Student: The target is a PTS sugar transporter subunit IIA from Eubacterium, or possibly one domain of it: MNGIVVVGHNHFAEGVVSAGEMILGPQEHVKYVCLTEGVDAFSKQLNETLDEAFGKYDSVVVLADAKGGTPFNQSLRYKLENAKDNMYIVAGVNLPLLMELALRLGEDDIEKVLADVIATGQSSIELESVEDDDDDDDDIV

The starting design is a 68-residue minibinder: SPGYLTEEEKELVEELFEEVEELIENNDIKEEIIEVFEAIKEFYERNGTLSIEDLEDFVELVEDVAAQ

Predicted starting complex, target first:
């Protein structure tokens, strides 16, 4: 069984988790840490949250708002300093990515699950178009 | 509050980037760490700012890894 920790600037992580819970109901395997009061406070809360998660779960997936931002970097620091080979870090989280991962935490092949949910998150970003319904049948043989 | 950096702070960021680049050039640093460094530089270039405290922590991480 796997756990999720969402991390981000300001209230981003809280907001994404709150949106997910509105749609899916309470998610006990999902926690969050917000960067609101500086790097030291964030790192302390992150370390405590990750330590607790690794006490409960076989692996932990961190979902960060932006690659190269403080929440992402501090998560990588934790992984390296604590030699957590069972820690996975994904940047660029959105609501569809979080929700699909939350529904698939019990699956055995976490790397395949992560590849799938990343693809879902990426494909969920679309410009609205009313013409999508016609494209499949315009191949006139 | 605004996220802009003073001229002194920009100089510090550039010095810290050069320090990491030197560490990477002179040591056998894992590709994963190099990729994060490139992401930090891109974040700075796109946003015109970053957390200097976070960058200093990253430099410490690279120094620790370089020392084995």
């Amino acid at each position: 069984m796997n756990g999720i920790v969402v991390v981000g600037h300001n209230h981003f992580a809280e907001g994404v988790v709150s949106a997910g819970e509105m749609i899916l109901g309470p998610q006990e395997h999902v926690k969050y840490v917000c960067l609101t009061e500086g790097v030291d406070a964030f790192s302390k809360q992150l370390n405590e949250t990750l330590d607790e998660a690794f006490g409960k779960y076989d692996s932990v997936v961190v979902l960060a708002d932006a690659k190269g931002g403080t929440p992402f970097n501090q998560s990588l620091r934790y992984k390296l300093e604590n030699a957590k080979d069972n820690m996975y870090i994904v940047a660029g989280v959105n609501l569809p990515l979080l929700m699909e991962l939350a529904l698939r935490l019990g699956e055995d092949d976490i790397e395949k699950v992560l590849a799938d949910v990343i693809a879902t998150g990426q494909s969920s970003i679309e410009l609205e178009s009313v013409e999508d319904d016609d494209d499949d049948d315009d191949d006139i043989v | 509050s605004p996220g802009y950096l003073t001229e002194e702070e920009k100089e510090l960021v550039e010095e810290l980037f050069e320090e990491v680049e030197e560490l990477i050039e002179n040591n056998d640093i894992k590709e994963e760490i190099i990729e994060v460094f490139e992401a930090i530089k891109e974040f700075y270039e796109r946003n015109g700012t970053l957390s200097i405290e976070d960058l200093e922590d990253f430099v410490e991480l690279v120094e620790d890894v370089a020392a084995q």

Where do they meet?

Tutor: The binder's second and third helices face the target's loop residues Lys67, Gly68 and Gly69 and the helix that follows. That helix offers polar Thr70, Asn73 and Gln74, positively charged Arg77, and hydrophobic Phe72, Leu76 and Leu80. The target's His9 and Val39 lie nearby. Every structure and outcome here is a computed prediction, with no assay behind it. Each mutant is compared with the incumbent, the best design so far.

Student: The binder's Glu32, in helix 2, rests on target Leu76, and its Asp54, in helix 3, hydrogen-bonds to target Thr70, Asn73 and Gln74. What happens to affinity with E32W+D54S?

Tutor: Predicted affinity falls, and the mutant has no reliable docking position. Serine may be too short to keep those bonds, or tryptophan too bulky, but the effects can't be separated.

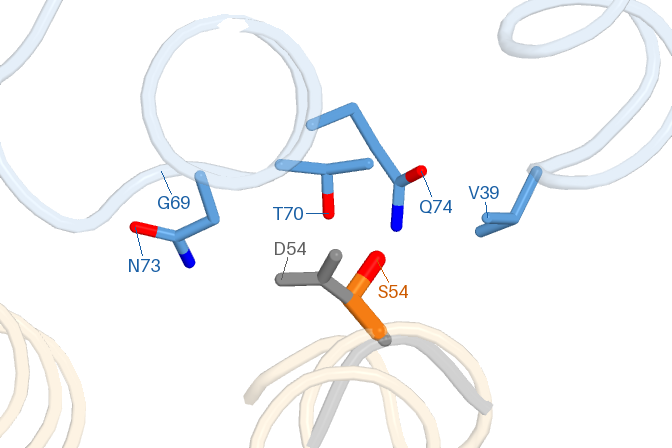
D54S, overlaid on the earlier pose near target Thr70, Asn73 and Gln74, with the old side chain gray, the new one orange and target residues blue. Only one of the repeated predictions is pictured each time, with dashes for its possible hydrogen bonds; a bond that most other predictions lack is treated as absent in the text.

Student: Binder Leu61, in helix 3, lies against target Leu80. By your best estimate, does L61D strengthen, weaken or preserve binding?

Tutor: It weakens it, by this estimate, and the placement becomes uncertain. A charged carboxylate is probably a poor partner for that hydrophobic surface.

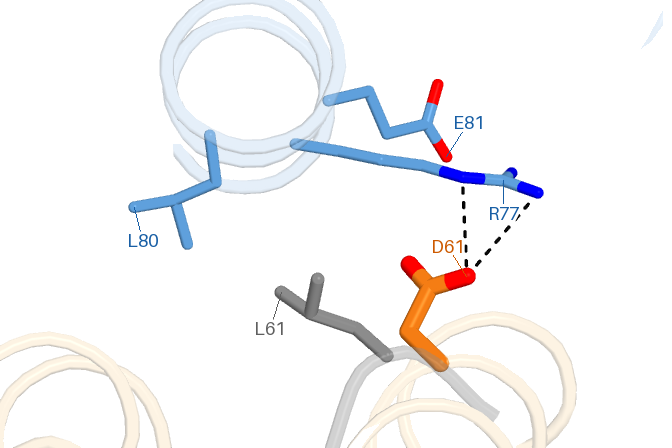
L61D beside target Arg77, Leu80 and Glu81.

Student: Take binder Glu32 again, on target Leu76, and Asp54, with its bonds to the target's polar cluster. Is E32Y+D54L likely to make the binder stickier?

Tutor: No, likely less sticky, with no dependable pose. Leucine's side chain can't hydrogen-bond, which may explain it, though the tyrosine could also contribute.

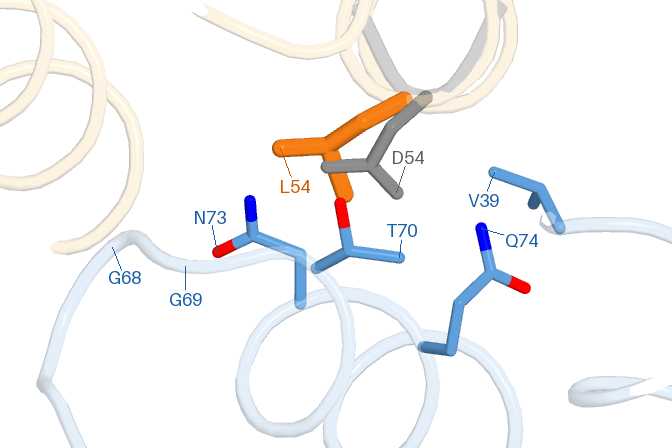
D54L, overlaid on the earlier pose near target Thr70, Asn73 and Gln74.

Student: Binder Phe43, in helix 2, covers target Gly68 and Gly69. Is F43M an improvement over the incumbent?

Tutor: Yes, a predicted improvement, and it becomes the incumbent. Met43 makes no lasting target contact, but the pose shifts. Binder Asp54 gains a hydrogen bond to target His9 and nestles against His9 and Gly69, while binder Glu53 leaves the like-charged target Asp40. Binder Val36 loses target Leu76, and binder Ile40 loses target Asn73. Perhaps removing the rigid ring lets the helices settle more favorably.

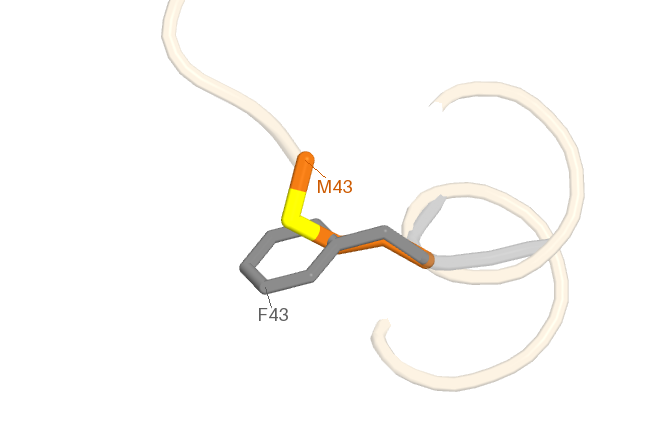
F43M, with the old binder overlaid on the new pose and no target residue close enough to draw.

Student: In that pose, binder Leu61 leans on target Arg77. Does L61A damage binding?

Tutor: It does; predicted binding suffers badly, and no convincing complex forms. Arginine has a hydrocarbon stem that leucine can cover, and alanine is probably too short to do so.

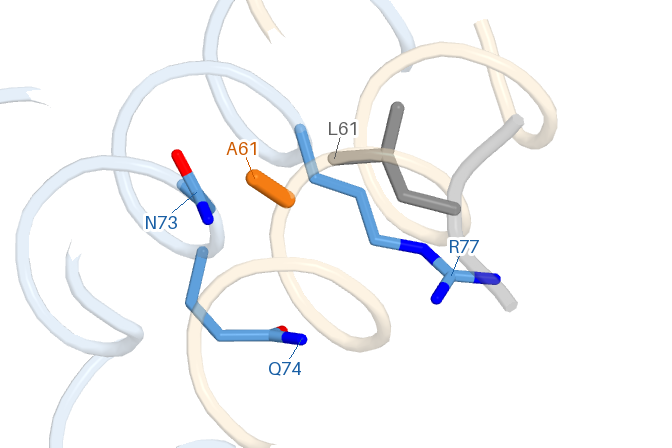
L61A, overlaid on the earlier pose near target Asn73, Gln74 and Arg77.

Student: Binder Asp54 now sits against target His9, Gly69 and Thr70, hydrogen-bonding to His9 and Thr70, including the latter's backbone. With D54L alone, would the binder hold on more firmly?

Tutor: No, far less firmly in the prediction, with no trustworthy pose. Leucine is roughly similar in shape to aspartate, so this single replacement suggests that the site needs the carboxylate's hydrogen-bond acceptors.

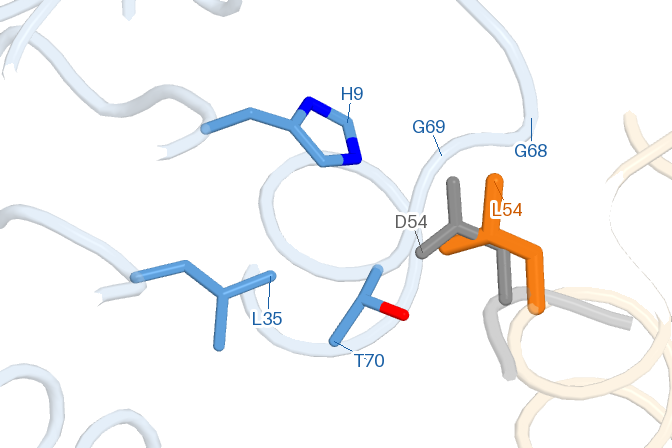
D54L beside target His9, Gly69 and Thr70.

Student: Binder Val36, in helix 2, touches target Phe72. What happens to affinity with V36W?

Tutor: Predicted affinity falls sharply, and the binder can't be placed reliably. Tryptophan might seem a natural partner for an aromatic ring, but it probably overfills a space that suits valine.

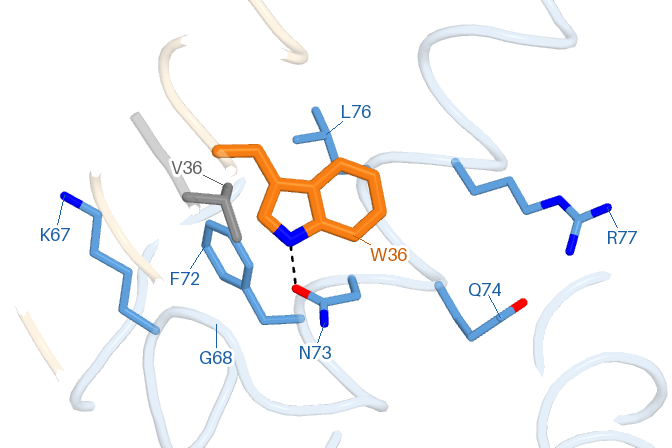
V36W near target Phe72, Asn73 and Leu76.

Student: Binder Glu32 only grazes target Leu76, while binder Leu61 rests on target Arg77. What is your estimate for E32K+L61G?

Tutor: Binding weakens greatly, by this estimate, and the docking is uncertain. Glycine removes the side chain and tends to destabilize helices. Since alanine at 61 is already so costly, glycine could account for this, leaving the lysine's effect unknown.

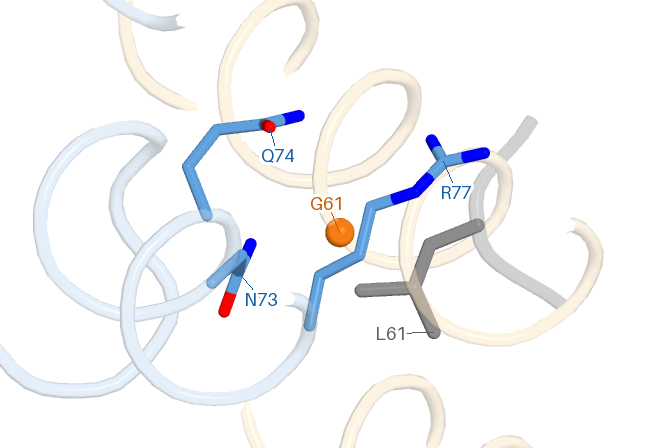
L61G, overlaid on the earlier pose near target Asn73, Gln74 and Arg77.

Student: Binder Asp54 bonds to target His9 and Thr70, and binder Phe58, also in helix 3, just brushes target Asn73. Is D54R+F58S likely to be stickier?

Tutor: No, likely much less sticky, with no settled pose. Arginine puts a long, positive hydrogen-bond donor where a compact acceptor fits, and serine removes a large hydrophobic group. Either could be responsible.

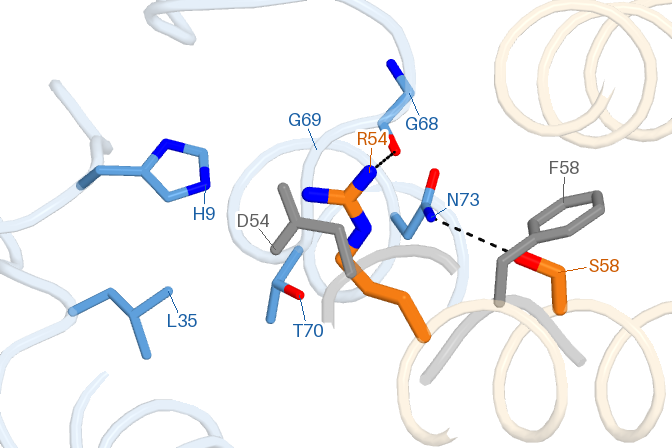
D54R+F58S near target His9, Gly69, Thr70 and Asn73.

Student: Consider binder Phe58 alone, with its marginal touch on target Asn73. Does F58K improve on the incumbent?

Tutor: No, it's predicted to be a large step backward, without a credible pose. So faint a contact doesn't explain that. The ring may support the binder's own helix packing, which lysine, like serine, would do poorly.

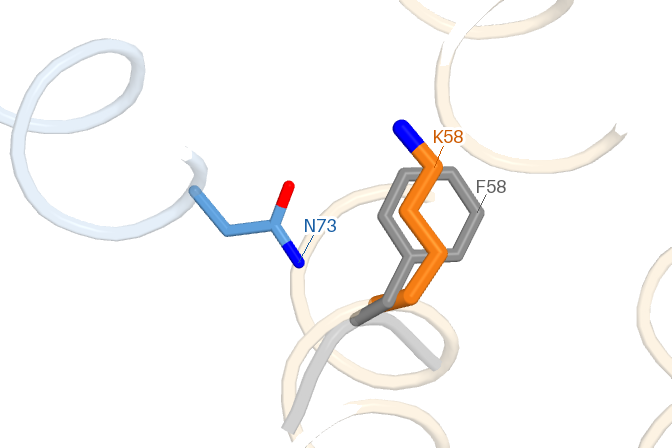
F58K beside target Asn73.

Student: Binder Asp64, in helix 3, forms a salt bridge with target Arg77, and binder Asp54 holds target His9 and Thr70. Would you assess whether D54L+D64T damages binding?

Tutor: It does; modelled binding suffers severely, and the placement is unreliable. Threonine can't make a salt bridge, but D54L alone is already very damaging, so this says little about position 64.

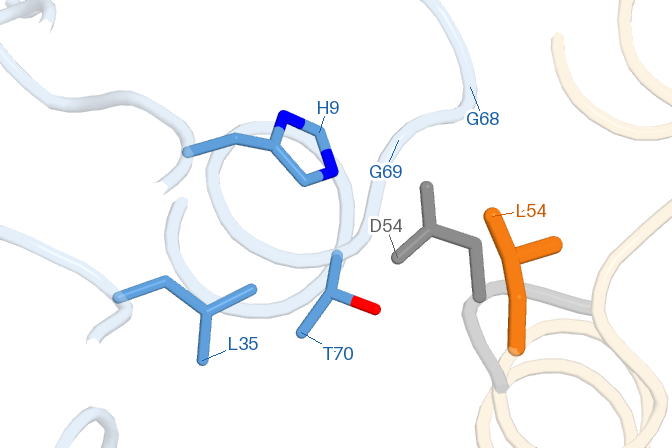
D54L near target His9, Gly69 and Thr70.

Student: Binder Asp57, in helix 3, contacts target Val39 and Thr70 and hydrogen-bonds to target Gln74. Would D57R give a firmer hold?

Tutor: No, the computed hold is far weaker, with no clear docking position. Arginine probably crowds this spot, and it brings positive charge toward target Arg77.

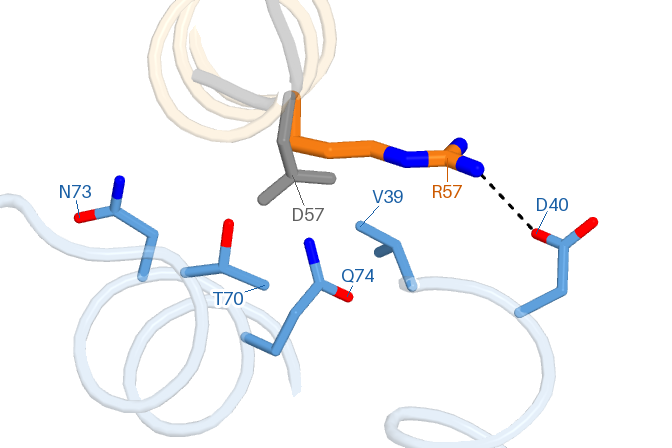
D57R near target Val39, Thr70 and Gln74.

Student: Binder Ala39, in helix 2, sits against target Lys67. What does A39S do to affinity?

Tutor: Predicted affinity rises substantially, and this mutant becomes the incumbent. Ser39 rests on the same lysine, so the contacts don't explain the gain. A small hydroxyl may suit those polar surroundings, though no new hydrogen bond appears.

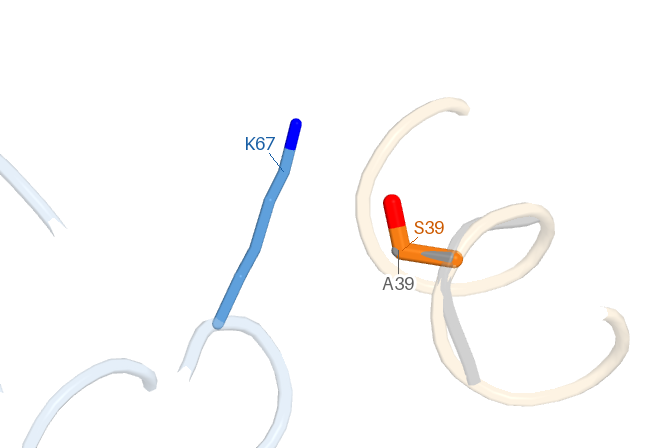
A39S beside target Lys67.

Student: Binder Ile33, in helix 2, meets target Leu80. Would you estimate that I33L strengthens, weakens or preserves binding?

Tutor: It roughly preserves it, by this estimate, so the incumbent keeps Ile33. Leu33 reaches target Leu76 as well as Leu80, and binder Leu61 picks up target Asn73. The hydrophobic patch seems to accept either isomer, and extra contacts need not bring a gain.

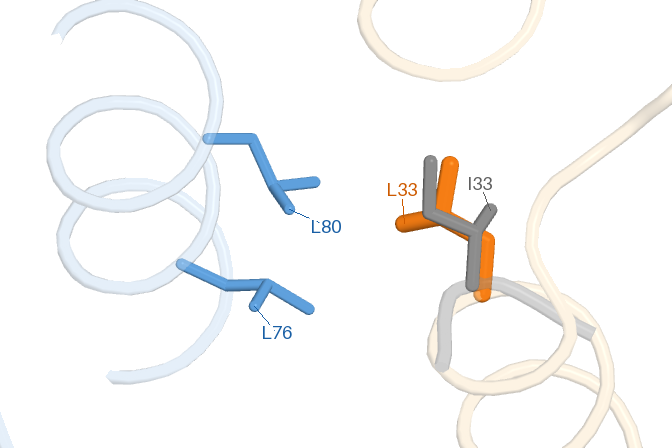
I33L beside target Leu76 and Leu80.

Student: Binder Glu45, in helix 2, and Glu63, in helix 3, have no persistent contact with the target. Is E45K+E63R likely to make the binder stickier?

Tutor: Yes, likely stickier, and both replacements join the incumbent. Neither new side chain engages the target steadily, although binder Glu32 now settles on target Leu76. Both proteins are acidic overall, so making the binder less negative may ease repulsion between them. Neither replacement can be credited individually.

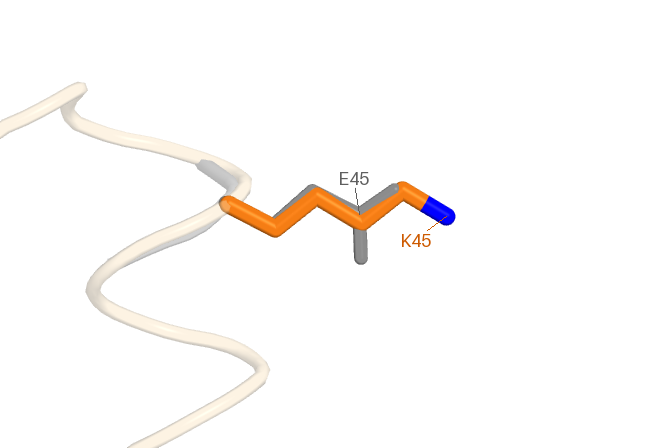
E45K, with no target residue close enough to draw.

Student: Binder Glu60, in helix 3, only skims target Arg77. Is E60D an improvement over the incumbent?

Tutor: No, it's predicted to be on par, and isn't kept. Asp60 skims the arginine too. Shortening the side chain while keeping its charge presumably matters little for so weak a contact.

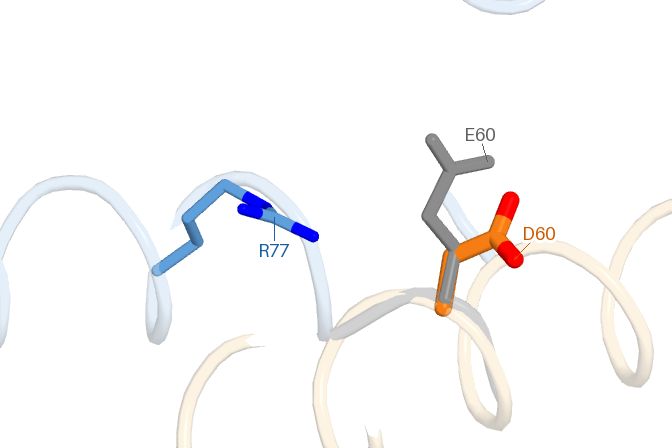
E60D beside target Arg77.

Student: From that same Glu60, at the fringe of target Arg77, does E60I damage binding?

Tutor: It doesn't; predicted binding improves, and the replacement is kept. Ile60 has no stable target contact, but binder Asp64 now lies against target Arg77, Leu61 against target Asn73, and Glu32 against target Leu80. Binder Asp54 loses its bond to the backbone of target Thr70, and Asp57 its bond to target Gln74. The acid at 60 seems dispensable, and removing it may reduce repulsion or let its neighbors settle.

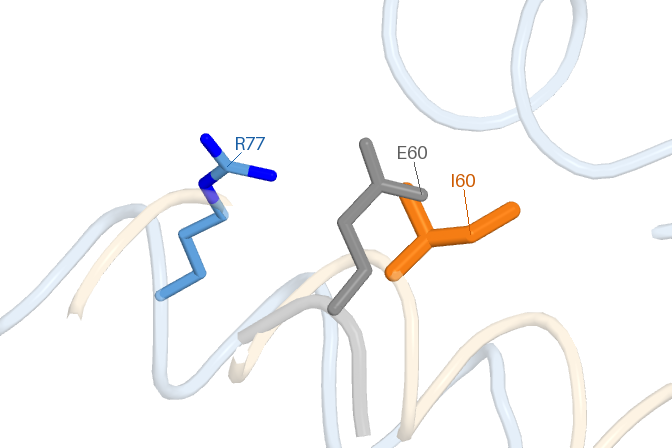
E60I near target Arg77.

Student: Which design comes out best overall?

Tutor: The one carrying A39S+F43M+E45K+E60I+E63R, which has a confidently modelled interface and is predicted to bind far better than the start: SPGYLTEEEKELVEELFEEVEELIENNDIKEEIIEVFESIKEMYKRNGTLSIEDLEDFVILVRDVAAQ

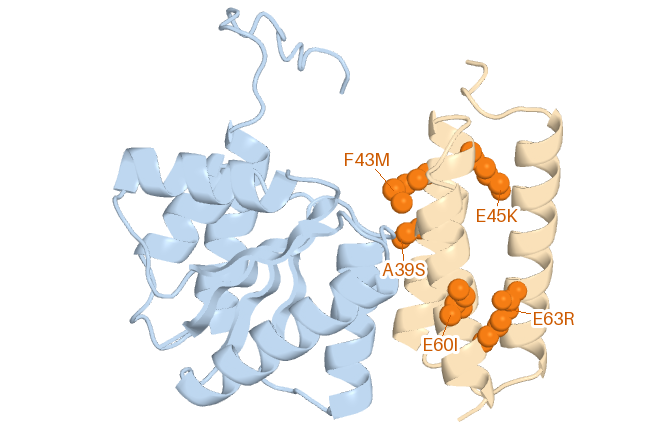
The final complex, with the target pale blue, the binder pale orange and the side chains that differ from the start as orange spheres.

Student: So what does this target want from a binder?

Tutor: On helix 3, the predictions favor compact acids: Asp54 bonding to target His9 and Thr70, and Asp57 against target Val39 and Thr70. They also favor a leucine-sized hydrophobic side chain at 61, covering target Asn73 and Arg77, and keeping Phe58, possibly for the fold. Binder Asp64 pairs with target Arg77, although its importance isn't isolated.

On helix 2, they favor modest hydrophobic side chains, valine at 36 against target Phe72 and isoleucine or leucine at 33 against target Leu80. Serine is preferred over alanine at 39, beside target Lys67, which also forms a salt bridge with binder Glu35. Outside direct contact, they favor methionine over phenylalanine at 43 and fewer acids, with isoleucine at 60 and the Lys45 and Arg63 pair.

They argue against replacing Asp54, putting arginine at 57 or lysine at 58, shrinking or charging Leu61, and forcing a bulky ring into position 36.